Scientist: What is the target?

Colleague: A long-chain fatty acid–CoA ligase from Halobacteriales, possibly just one domain. The site spans helical residues and neighbouring loops and strands. Both the structures and the binding verdicts here are computed, not measured.

Scientist: Here is the target: MMNVGGENVYPAEVESLLSAHPSVRDVCVISLPHSIKGAAPVALVIADETSEEEIKQFALNNGPAYAHPRRVLFVPTLPLSGTGKIDRLAAKDIALQHFPDPL

And the starting antibody Fv: VH: EVQLVESGGGLIQPGGSLRLSCAASGLTFSSYAMHWVRQAPGKGLEWVSVLFANGKTFYADSVKGRFTISRNNSKNTLYLQMNSLRAEDTAIYYCARLYGLGLDSWGQGTLVTVSS VL: DIQMTQSPSSVSASVGDRVTITCRASQGIDDELAWYQQKPGKAPQLLIYAADKLESGVPPRFSGSGSGTDFTLTITSLQPEDFASYYCQQLADATSYTFGGGTKVEIK

Predicted starting complex, target first:
């Protein structure tokens, strides 16, 4: 759970929303710092041909604005832990490397 | 082209119930958040309720517990069930579609008058 | 709930005038704000979305600006068809979607 400008956002709910997009094959949502909201969702996405703007627009049309990913990073694979589950700390590190400044 | 047409307004006594309908064409309801917005005579716009594509709903405090937003996807129709109506619920009721960060399509509205 | 304070409540202006309308949010809402125009007896129409983006078909004399808490709608050369009421709306808080109180632009 992250707090986005006073709203509680659950990564699993945003992941479920984005998984409904026909081009999205897999998704991991993490929290990054946001200059106005404090924190905001960022999505790492394995997808067929689509764009960051199409994914953001899909989220905005289908859910509340506070939960939409502020950035979408397309990746060939998602980081996995030693148990084979998605490693959210590694995913957050990858996202911070691409978006080092607050959103 | 998106078109929204409200119906079901009329004159009702306080404490009564009324169901508004919003028929849509040119859009798939299940892909967008849909809103009800009202405007009392001579007053500004007041948000009433939203229904998101995933079925989640929110209500303005002034109507919470009395109004229920719903839809029938096979009829492409949005509803507002209004119970325990009060004089301050008198307004034109609009349905609207949320597209991104704006209500980009509005119906023409239906008038609800609550008086003795 | 996010309060939206819109000002002025009314303005008298002449054709050709520059009109500025402001909205202030009680907390930061980023760019999650829209502006609407409503003519008498008609439904509202979207003018500006995402604080500063012009809706399709809206004349370029309309512009939006601002981010965070302070937002402005500007009409750079008022035309006869622009005499209407204008509303801002925040879309950041899905539990309130609050509109500003409105601004009536009247002919002087």
């Amino acid at each position: 759970m992250m707090n986005v400008g006073g709203e509680n956002v659950y990564p699993a709910e945003v992941e479920s929303l984005l998984s409904a997009h026909p081009s999205v094959r897999d998704v991991c949502v993490i929290s990054l710092p946001h200059s106005i909201k404090g924190a905001a969702p960022v999505a790492l996405v394995i997808a067929d041909e689509t764009s960051e703007e199409e994914i953001k627009q899909f989220a905005l049309n289908n859910g509340p604005a506070y939960a939409h990913p502020r950035r979408v990073l397309f990746v060939p694979t998602l980081p996995l832990s030693g148990t084979g589950k998605i490693d959210r700390l590694a995913a957050k590190d990858i996202a911070l490397q691409h978006f080092p400044d607050p959103l | 082209e998106v078109q929204l047409v409200e119906s079901g307004g009329g004159l009702i006594q306080p404490g009564g119930s009324l169901r508004l309908s919003c028929a849509a064409s040119g859009l798939t309801f299940s892909s967008y958040a849909m809103h009800w917005v009202r405007q009392a005579p001579g007053k500004g716009l007041e948000w009433v309720s939203v229904l998101f594509a995933n079925g989640k709903t929110f209500y303005a405090d002034s109507v919470k517990g009395r109004f229920t937003i719903s839809r029938n996807n096979s009829k492409n129709t949005l509803y507002l069930q209004m119970n325990s109506l009060r004089a301050e619920d008198t307004a034109i009721y609009y349905c609207a579609r949320l597209y991104g960060l704006g209500l980009d399509s509005w119906g023409q509205g239906t008038l609800v008058t609550v008086s003795s | 709930d996010i309060q939206m304070t819109q000002s002025p409540s009314s303005v008298s202006a002449s054709v050709g005038d520059r009109v500025t309308i402001t909205c202030r949010a009680s907390q930061g809402i980023d760019d999650e704000l829209a502006w609407y125009q409503q003519k008498p007896g008609k439904a509202p129409q979207l003018l500006i979305y995402a604080a500063d983006k012009l809706e399709s078909g809206v004349p370029p004399r309309f512009s939006g600006s601002g981010s965070g808490t302070d937002f402005t709608l500007t009409i750079t050369s008022l035309q006869p068809e622009d005499f209407a009421s204008y509303y801002c709306q925040q879309l950041a808080d899905a539990t309130s979607y609050t509109f500003g109180g409105g601004t009536k632009v009247e002919i002087k």

Colleague: Numbering is sequential along each chain. I label antibody residues heavy-chain or light-chain; the rest are the target's. The best design so far is the incumbent.

Scientist: The first candidate swaps heavy-chain phenylalanine 52 to glutamate and alanine 53 to serine. The phenylalanine rests on Gly63 and Pro64, the alanine on Asn62. Does the target get a stronger partner?

Colleague: No, a far weaker one is predicted, with no reliable docking. A charge probably suits that uncharged loop poorly, though the serine may contribute.

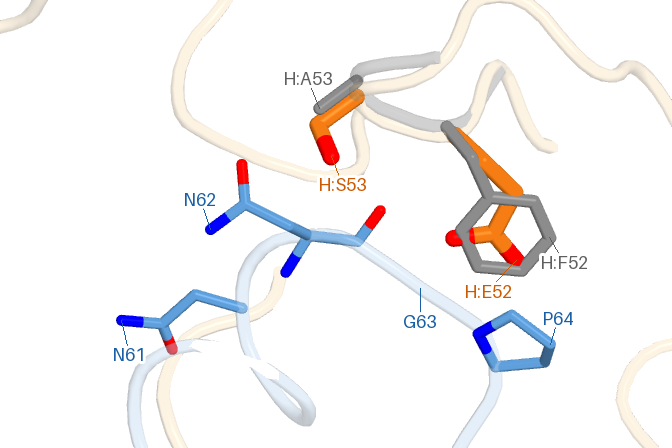
Heavy-chain phenylalanine 52 to glutamate and alanine 53 to serine, overlaid on the earlier pose near Asn61 through Pro64, with old side chains gray, new ones orange and target residues blue. Here and below, any dashes link polar atoms that lie close in one sampled model; the description keeps to bonds found in a majority of the models.

Scientist: Heavy-chain Phe58 grazes Tyr66, and heavy-chain Leu98 grazes Leu60 and Asn61. After phenylalanine 58 to valine and leucine 98 to tyrosine, how well does it bind?

Colleague: Less well, by prediction. The tyrosine meets Leu60, but the valine holds nothing steadily, and heavy-chain contacts with Pro64 and Asn62 disappear. The added bulk may displace neighbouring loops.

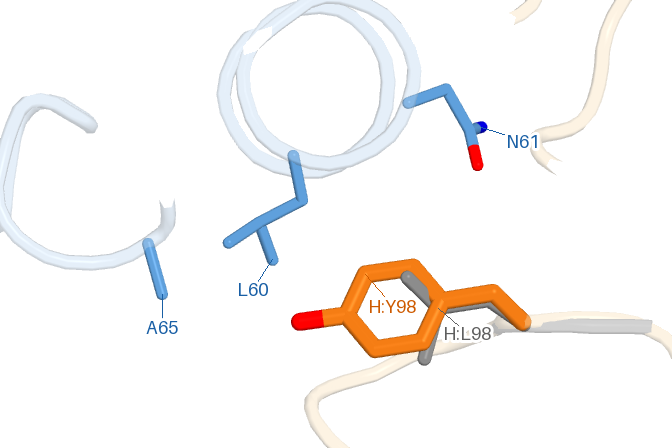
Heavy-chain leucine 98 to tyrosine near Leu60, Asn61 and Ala65, with the old binder overlaid on the new pose.

Scientist: Take heavy-chain alanine 53 to valine, with light-chain alanine 92 to aspartate and aspartate 93 to alanine. The old residues respectively touch Asn62, brush Lys37 and Tyr66, and sit near like-charged Glu7. Is this a worse binder?

Colleague: Yes, it is predicted to bind worse. The new aspartate pairs with Lys37, the likely repulsion disappears, and the valine's backbone bonds to Asn61. But both heavy-chain Tyr32 and Tyr99 lose Asn61, which may outweigh those gains.

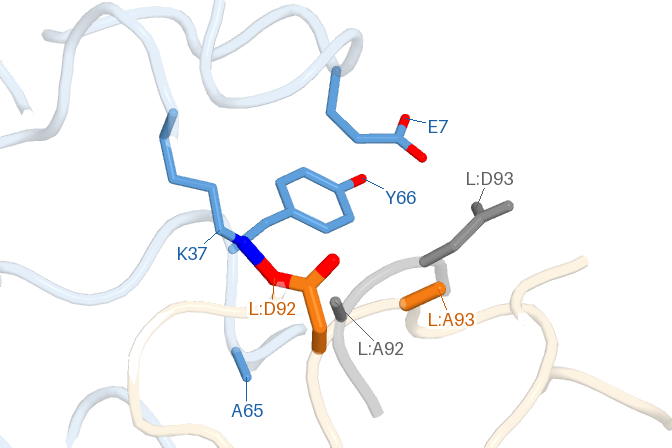
Light-chain alanine 92 to aspartate and aspartate 93 to alanine near Glu7, Lys37, Ala65 and Tyr66.

Scientist: Sort light-chain alanine 92 to phenylalanine, at that same glancing contact with Lys37 and Tyr66: stronger, weaker or no change?

Colleague: Much weaker in the prediction, without a dependable pose. The ring may not fit with this particular set of neighbours.

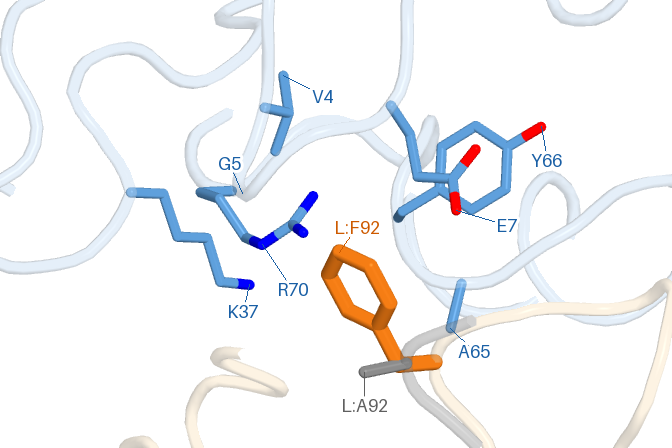
Light-chain alanine 92 to phenylalanine near Gly5, Glu7, Lys37 and Tyr66.

Scientist: Heavy-chain Tyr32 lies against Asn61. Light-chain Glu32 touches Ala65 and forms salt bridges with Lys37 and Arg70, while light-chain Ala94 touches Tyr66. Do tyrosine 32 to serine, glutamate 32 to phenylalanine and alanine 94 to isoleucine make a stronger partner?

Colleague: Yes, a stronger one is predicted, and all three carry forward. The pose shifts: the phenylalanine covers Ala65 and Tyr66, the isoleucine reaches Pro64, and the serine only skims Asn61. Burying nonpolar surface plausibly outweighs the salt bridges, but this candidate can't apportion credit.

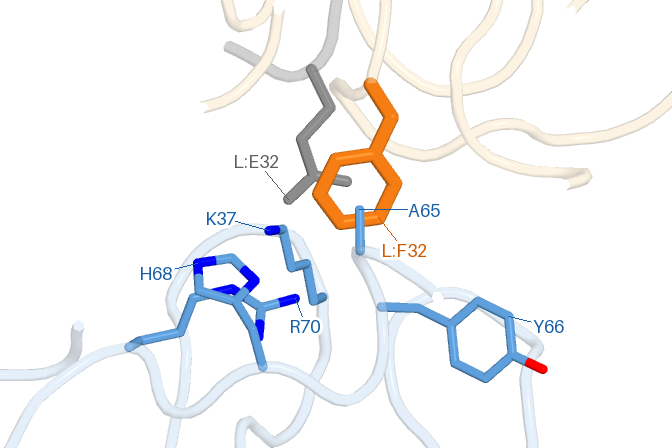
Light-chain glutamate 32 to phenylalanine near Lys37, Ala65, Tyr66 and Arg70.

Scientist: Heavy-chain Leu98 now hydrogen-bonds to Gln57 through its backbone. How is binding after leucine 98 to phenylalanine?

Colleague: Weaker than the incumbent's, computationally. The ring leans on Leu60, but the Gln57 bond goes. As with tyrosine earlier, an aromatic may be too bulky here.

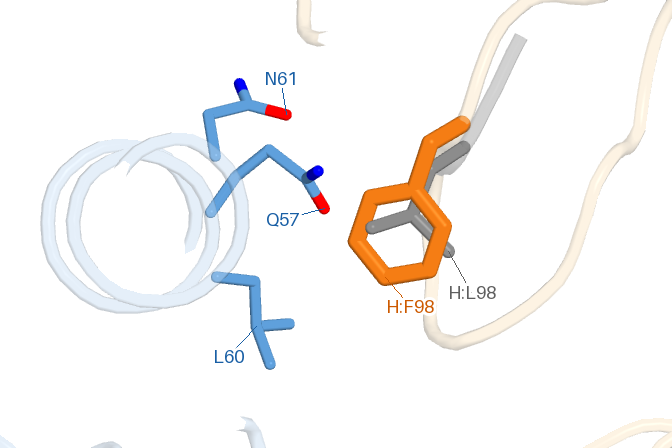
Heavy-chain leucine 98 to phenylalanine near Gln57, Leu60 and Asn61.

Scientist: Heavy-chain Tyr99 bonds to Glu53 and rests on Gln57; light-chain Asp31 pairs with Lys37. Is binding worse after tyrosine 99 to threonine and aspartate 31 to tyrosine?

Colleague: Yes, far worse by prediction, and the placement becomes uncertain. Threonine probably lacks the reach, and tyrosine can't supply the charge. Either could be responsible.

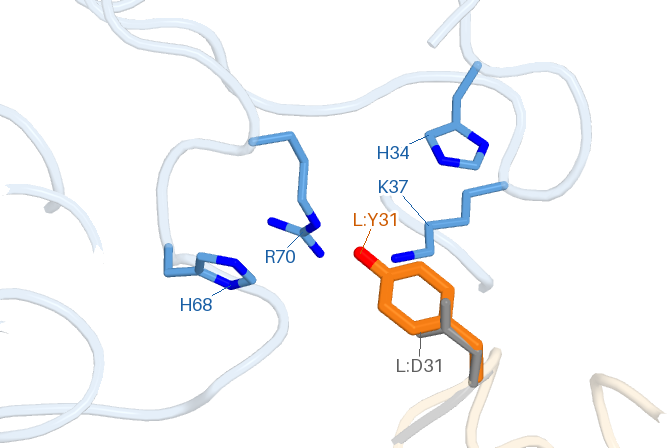
Light-chain aspartate 31 to tyrosine, overlaid on the earlier pose near His34, Lys37, His68 and Arg70.

Scientist: Which bin for light-chain aspartate 31 to valine, phenylalanine 32 to tyrosine and leucine 91 to methionine? The aspartate pairs with Lys37, the phenylalanine covers Ala65 and Tyr66, and the leucine brushes Ala65.

Colleague: Predicted much weaker. The tyrosine keeps the ring's contacts, but valine and methionine find no steady partner. The pose moves, and three heavy-chain backbone bonds to Asn61 vanish. Losing the salt bridge may help unseat it.

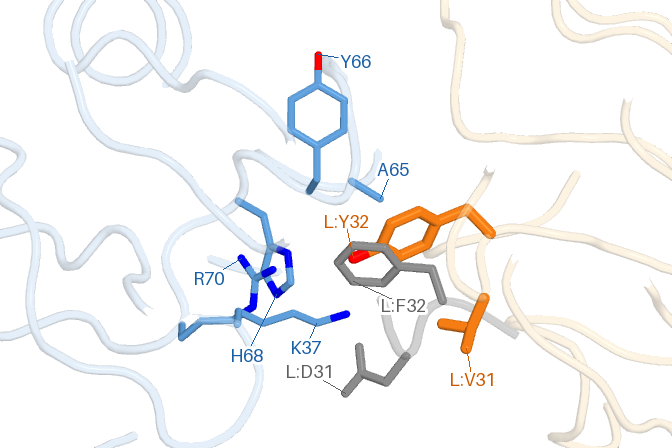
Light-chain phenylalanine 32 to tyrosine and aspartate 31 to valine near Lys37, Ala65, Tyr66 and Arg70.

Scientist: Consider heavy-chain serine 32 to threonine, alanine 53 to proline and leucine 98 to isoleucine. The serine skims Asn61; the other two make backbone bonds to Asn61 and Gln57, respectively. A stronger partner?

Colleague: No, the predicted partner is far weaker, with no trustworthy pose. Proline lacks a backbone NH and constrains the loop, making it one suspect among three.

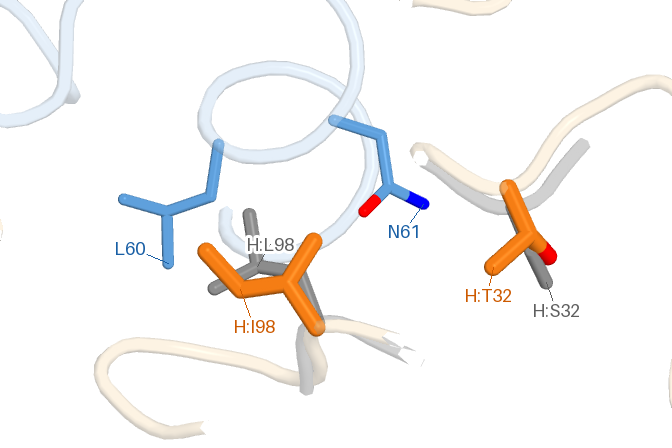
Heavy-chain leucine 98 to isoleucine and serine 32 to threonine near Leu60 and Asn61.

Scientist: Heavy-chain Ser31 bonds to Asn61 through its backbone, and heavy-chain Tyr99 holds Glu53 and Gln57. How does it bind after serine 31 to valine and tyrosine 99 to threonine?

Colleague: Far less well, the model suggests, with no convincing placement. Both candidates carrying this threonine fare badly, which implicates losing the tyrosine without isolating it.

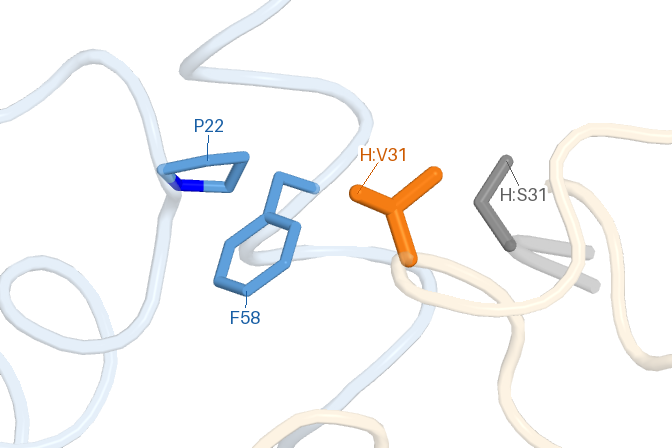
Heavy-chain serine 31 to valine near the target's Pro22 and Phe58.

Scientist: What about reverting light-chain phenylalanine 32 to glutamate, where the ring covers Ala65 and Tyr66? Is that a worse binder?

Colleague: Yes, predicted binding is far worse. The Lys37 and Arg70 salt bridges return, and light-chain Asp30 also pairs with Arg70, but this position loses Tyr66. The single swap shows that the ring matters in this design, probably because exposed charge pairs compete with water and can't replace its packing.

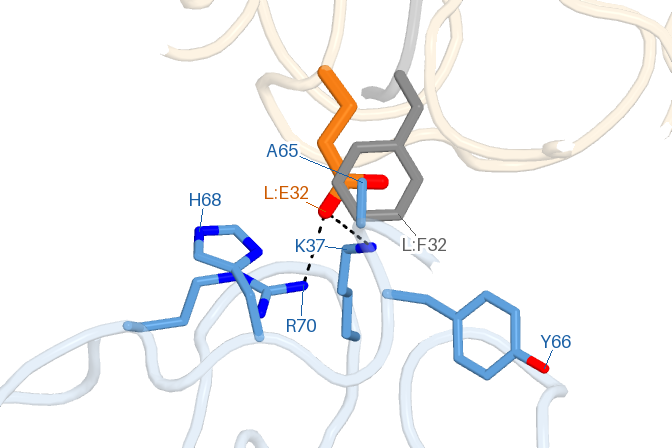
Light-chain phenylalanine 32 to glutamate near Lys37, Ala65, Tyr66 and Arg70.

Scientist: Light-chain Ile94 sits against Pro64. Where does isoleucine 94 to valine belong?

Colleague: Among the predicted stronger binders, so it becomes the incumbent. Valine keeps Pro64, while heavy-chain Phe52 gains Gly63, heavy-chain Ala53 packs against Asn61, and light-chain Phe32 reaches Arg70. One carbon fewer may let both chains settle closer.

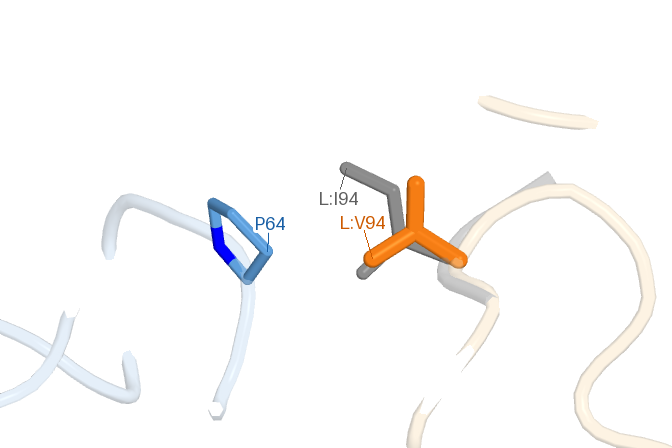
Light-chain isoleucine 94 to valine beside Pro64.

Scientist: Heavy-chain Gly100 makes a backbone bond to Gln57, and light-chain Ala92 now rests on Tyr66. Do glycine 100 to glutamate and alanine 92 to phenylalanine give a stronger partner?

Colleague: Yes, stronger by prediction, and both are kept. The glutamate preserves the backbone bond, while the ring spans Gly5, Glu7 and Tyr66. That same phenylalanine fares badly in the starting design, so the intervening swaps may have made room, or the glutamate may help. Neither gets sole credit.

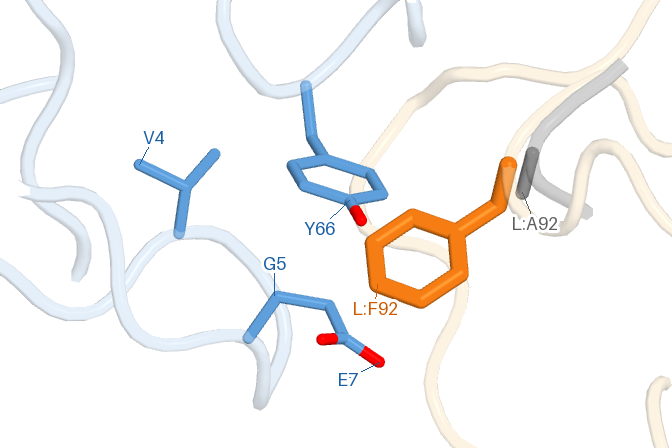
Light-chain alanine 92 to phenylalanine near Val4, Gly5, Glu7 and Tyr66.

Scientist: With light-chain Phe92 against Gly5, Glu7 and Tyr66, how is binding after phenylalanine 92 to tryptophan?

Colleague: Expected to be far weaker. Tryptophan touches the same residues, but heavy-chain Leu98 loses Leu60 and heavy-chain Leu101 loses His68. The larger ring may lever that loop away.

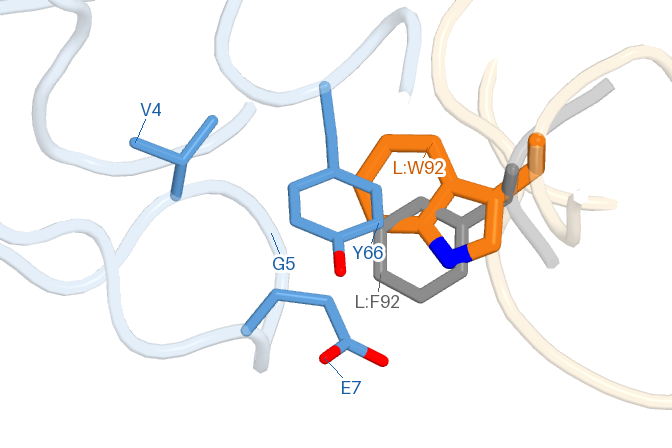
Light-chain phenylalanine 92 to tryptophan near Val4, Gly5, Glu7 and Tyr66.

Scientist: Heavy-chain Ser32 skims Asn61, heavy-chain Phe52 covers Asn61 through Gly63, and light-chain Phe32 covers Ala65, Tyr66 and Arg70. Is binding worse with that serine swapped to threonine and both phenylalanines to tyrosine?

Colleague: Yes, far worse in the model. The heavy-chain replacements keep their contacts. Light-chain Tyr32 bonds to Lys37, Arg70 and the Ala65 backbone, and packs against Ala65 and His68, but leaves Tyr66. That departure may be costly, though the contacts don't fully explain the drop.

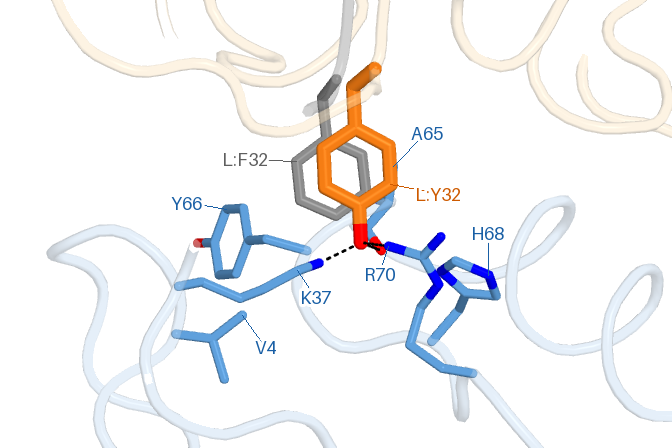
Light-chain phenylalanine 32 to tyrosine near Lys37, Ala65, Tyr66, His68 and Arg70.

Scientist: Which design is best overall?

Colleague: The one with heavy-chain Ser32 and Glu100 and light-chain Phe32, Phe92 and Val94. It has a confidently modelled interface and is predicted to bind far better than the start: VH: EVQLVESGGGLIQPGGSLRLSCAASGLTFSSSAMHWVRQAPGKGLEWVSVLFANGKTFYADSVKGRFTISRNNSKNTLYLQMNSLRAEDTAIYYCARLYELGLDSWGQGTLVTVSS VL: DIQMTQSPSSVSASVGDRVTITCRASQGIDDFLAWYQQKPGKAPQLLIYAADKLESGVPPRFSGSGSGTDFTLTITSLQPEDFASYYCQQLFDVTSYTFGGGTKVEIK

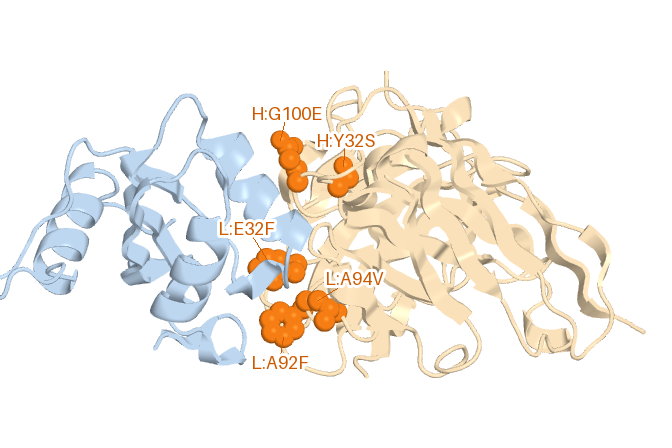
The final complex, with the target pale blue, the binder pale orange and side chains that differ from the start as orange spheres.

Scientist: What does this target want from a binder?

Colleague: The predictions favor backbone hydrogen bonds from heavy-chain Ser31, Ala33 and Ala53 to Asn61, from heavy-chain Asn54 to Asn62, and from heavy-chain Leu98 and Glu100 to Gln57. Around those, they retain heavy-chain Phe52 over Asn61 through Gly63, Tyr99 against Gln57, and leucines 98 and 101 against Leu60.

On the light chain, they favor fitted nonpolar side chains: phenylalanines at 32 and 92 sharing Tyr66, and a compact valine at 94 against Pro64. Aspartates 30 and 31 supply charge beside Arg70.

They disfavor glutamate at light-chain 32, tryptophan at light-chain 92 and aromatics at heavy-chain 98. Shortening heavy-chain Tyr99, removing light-chain Asp31's charge and putting tyrosine at light-chain 32 also look risky, though each appears only alongside other swaps.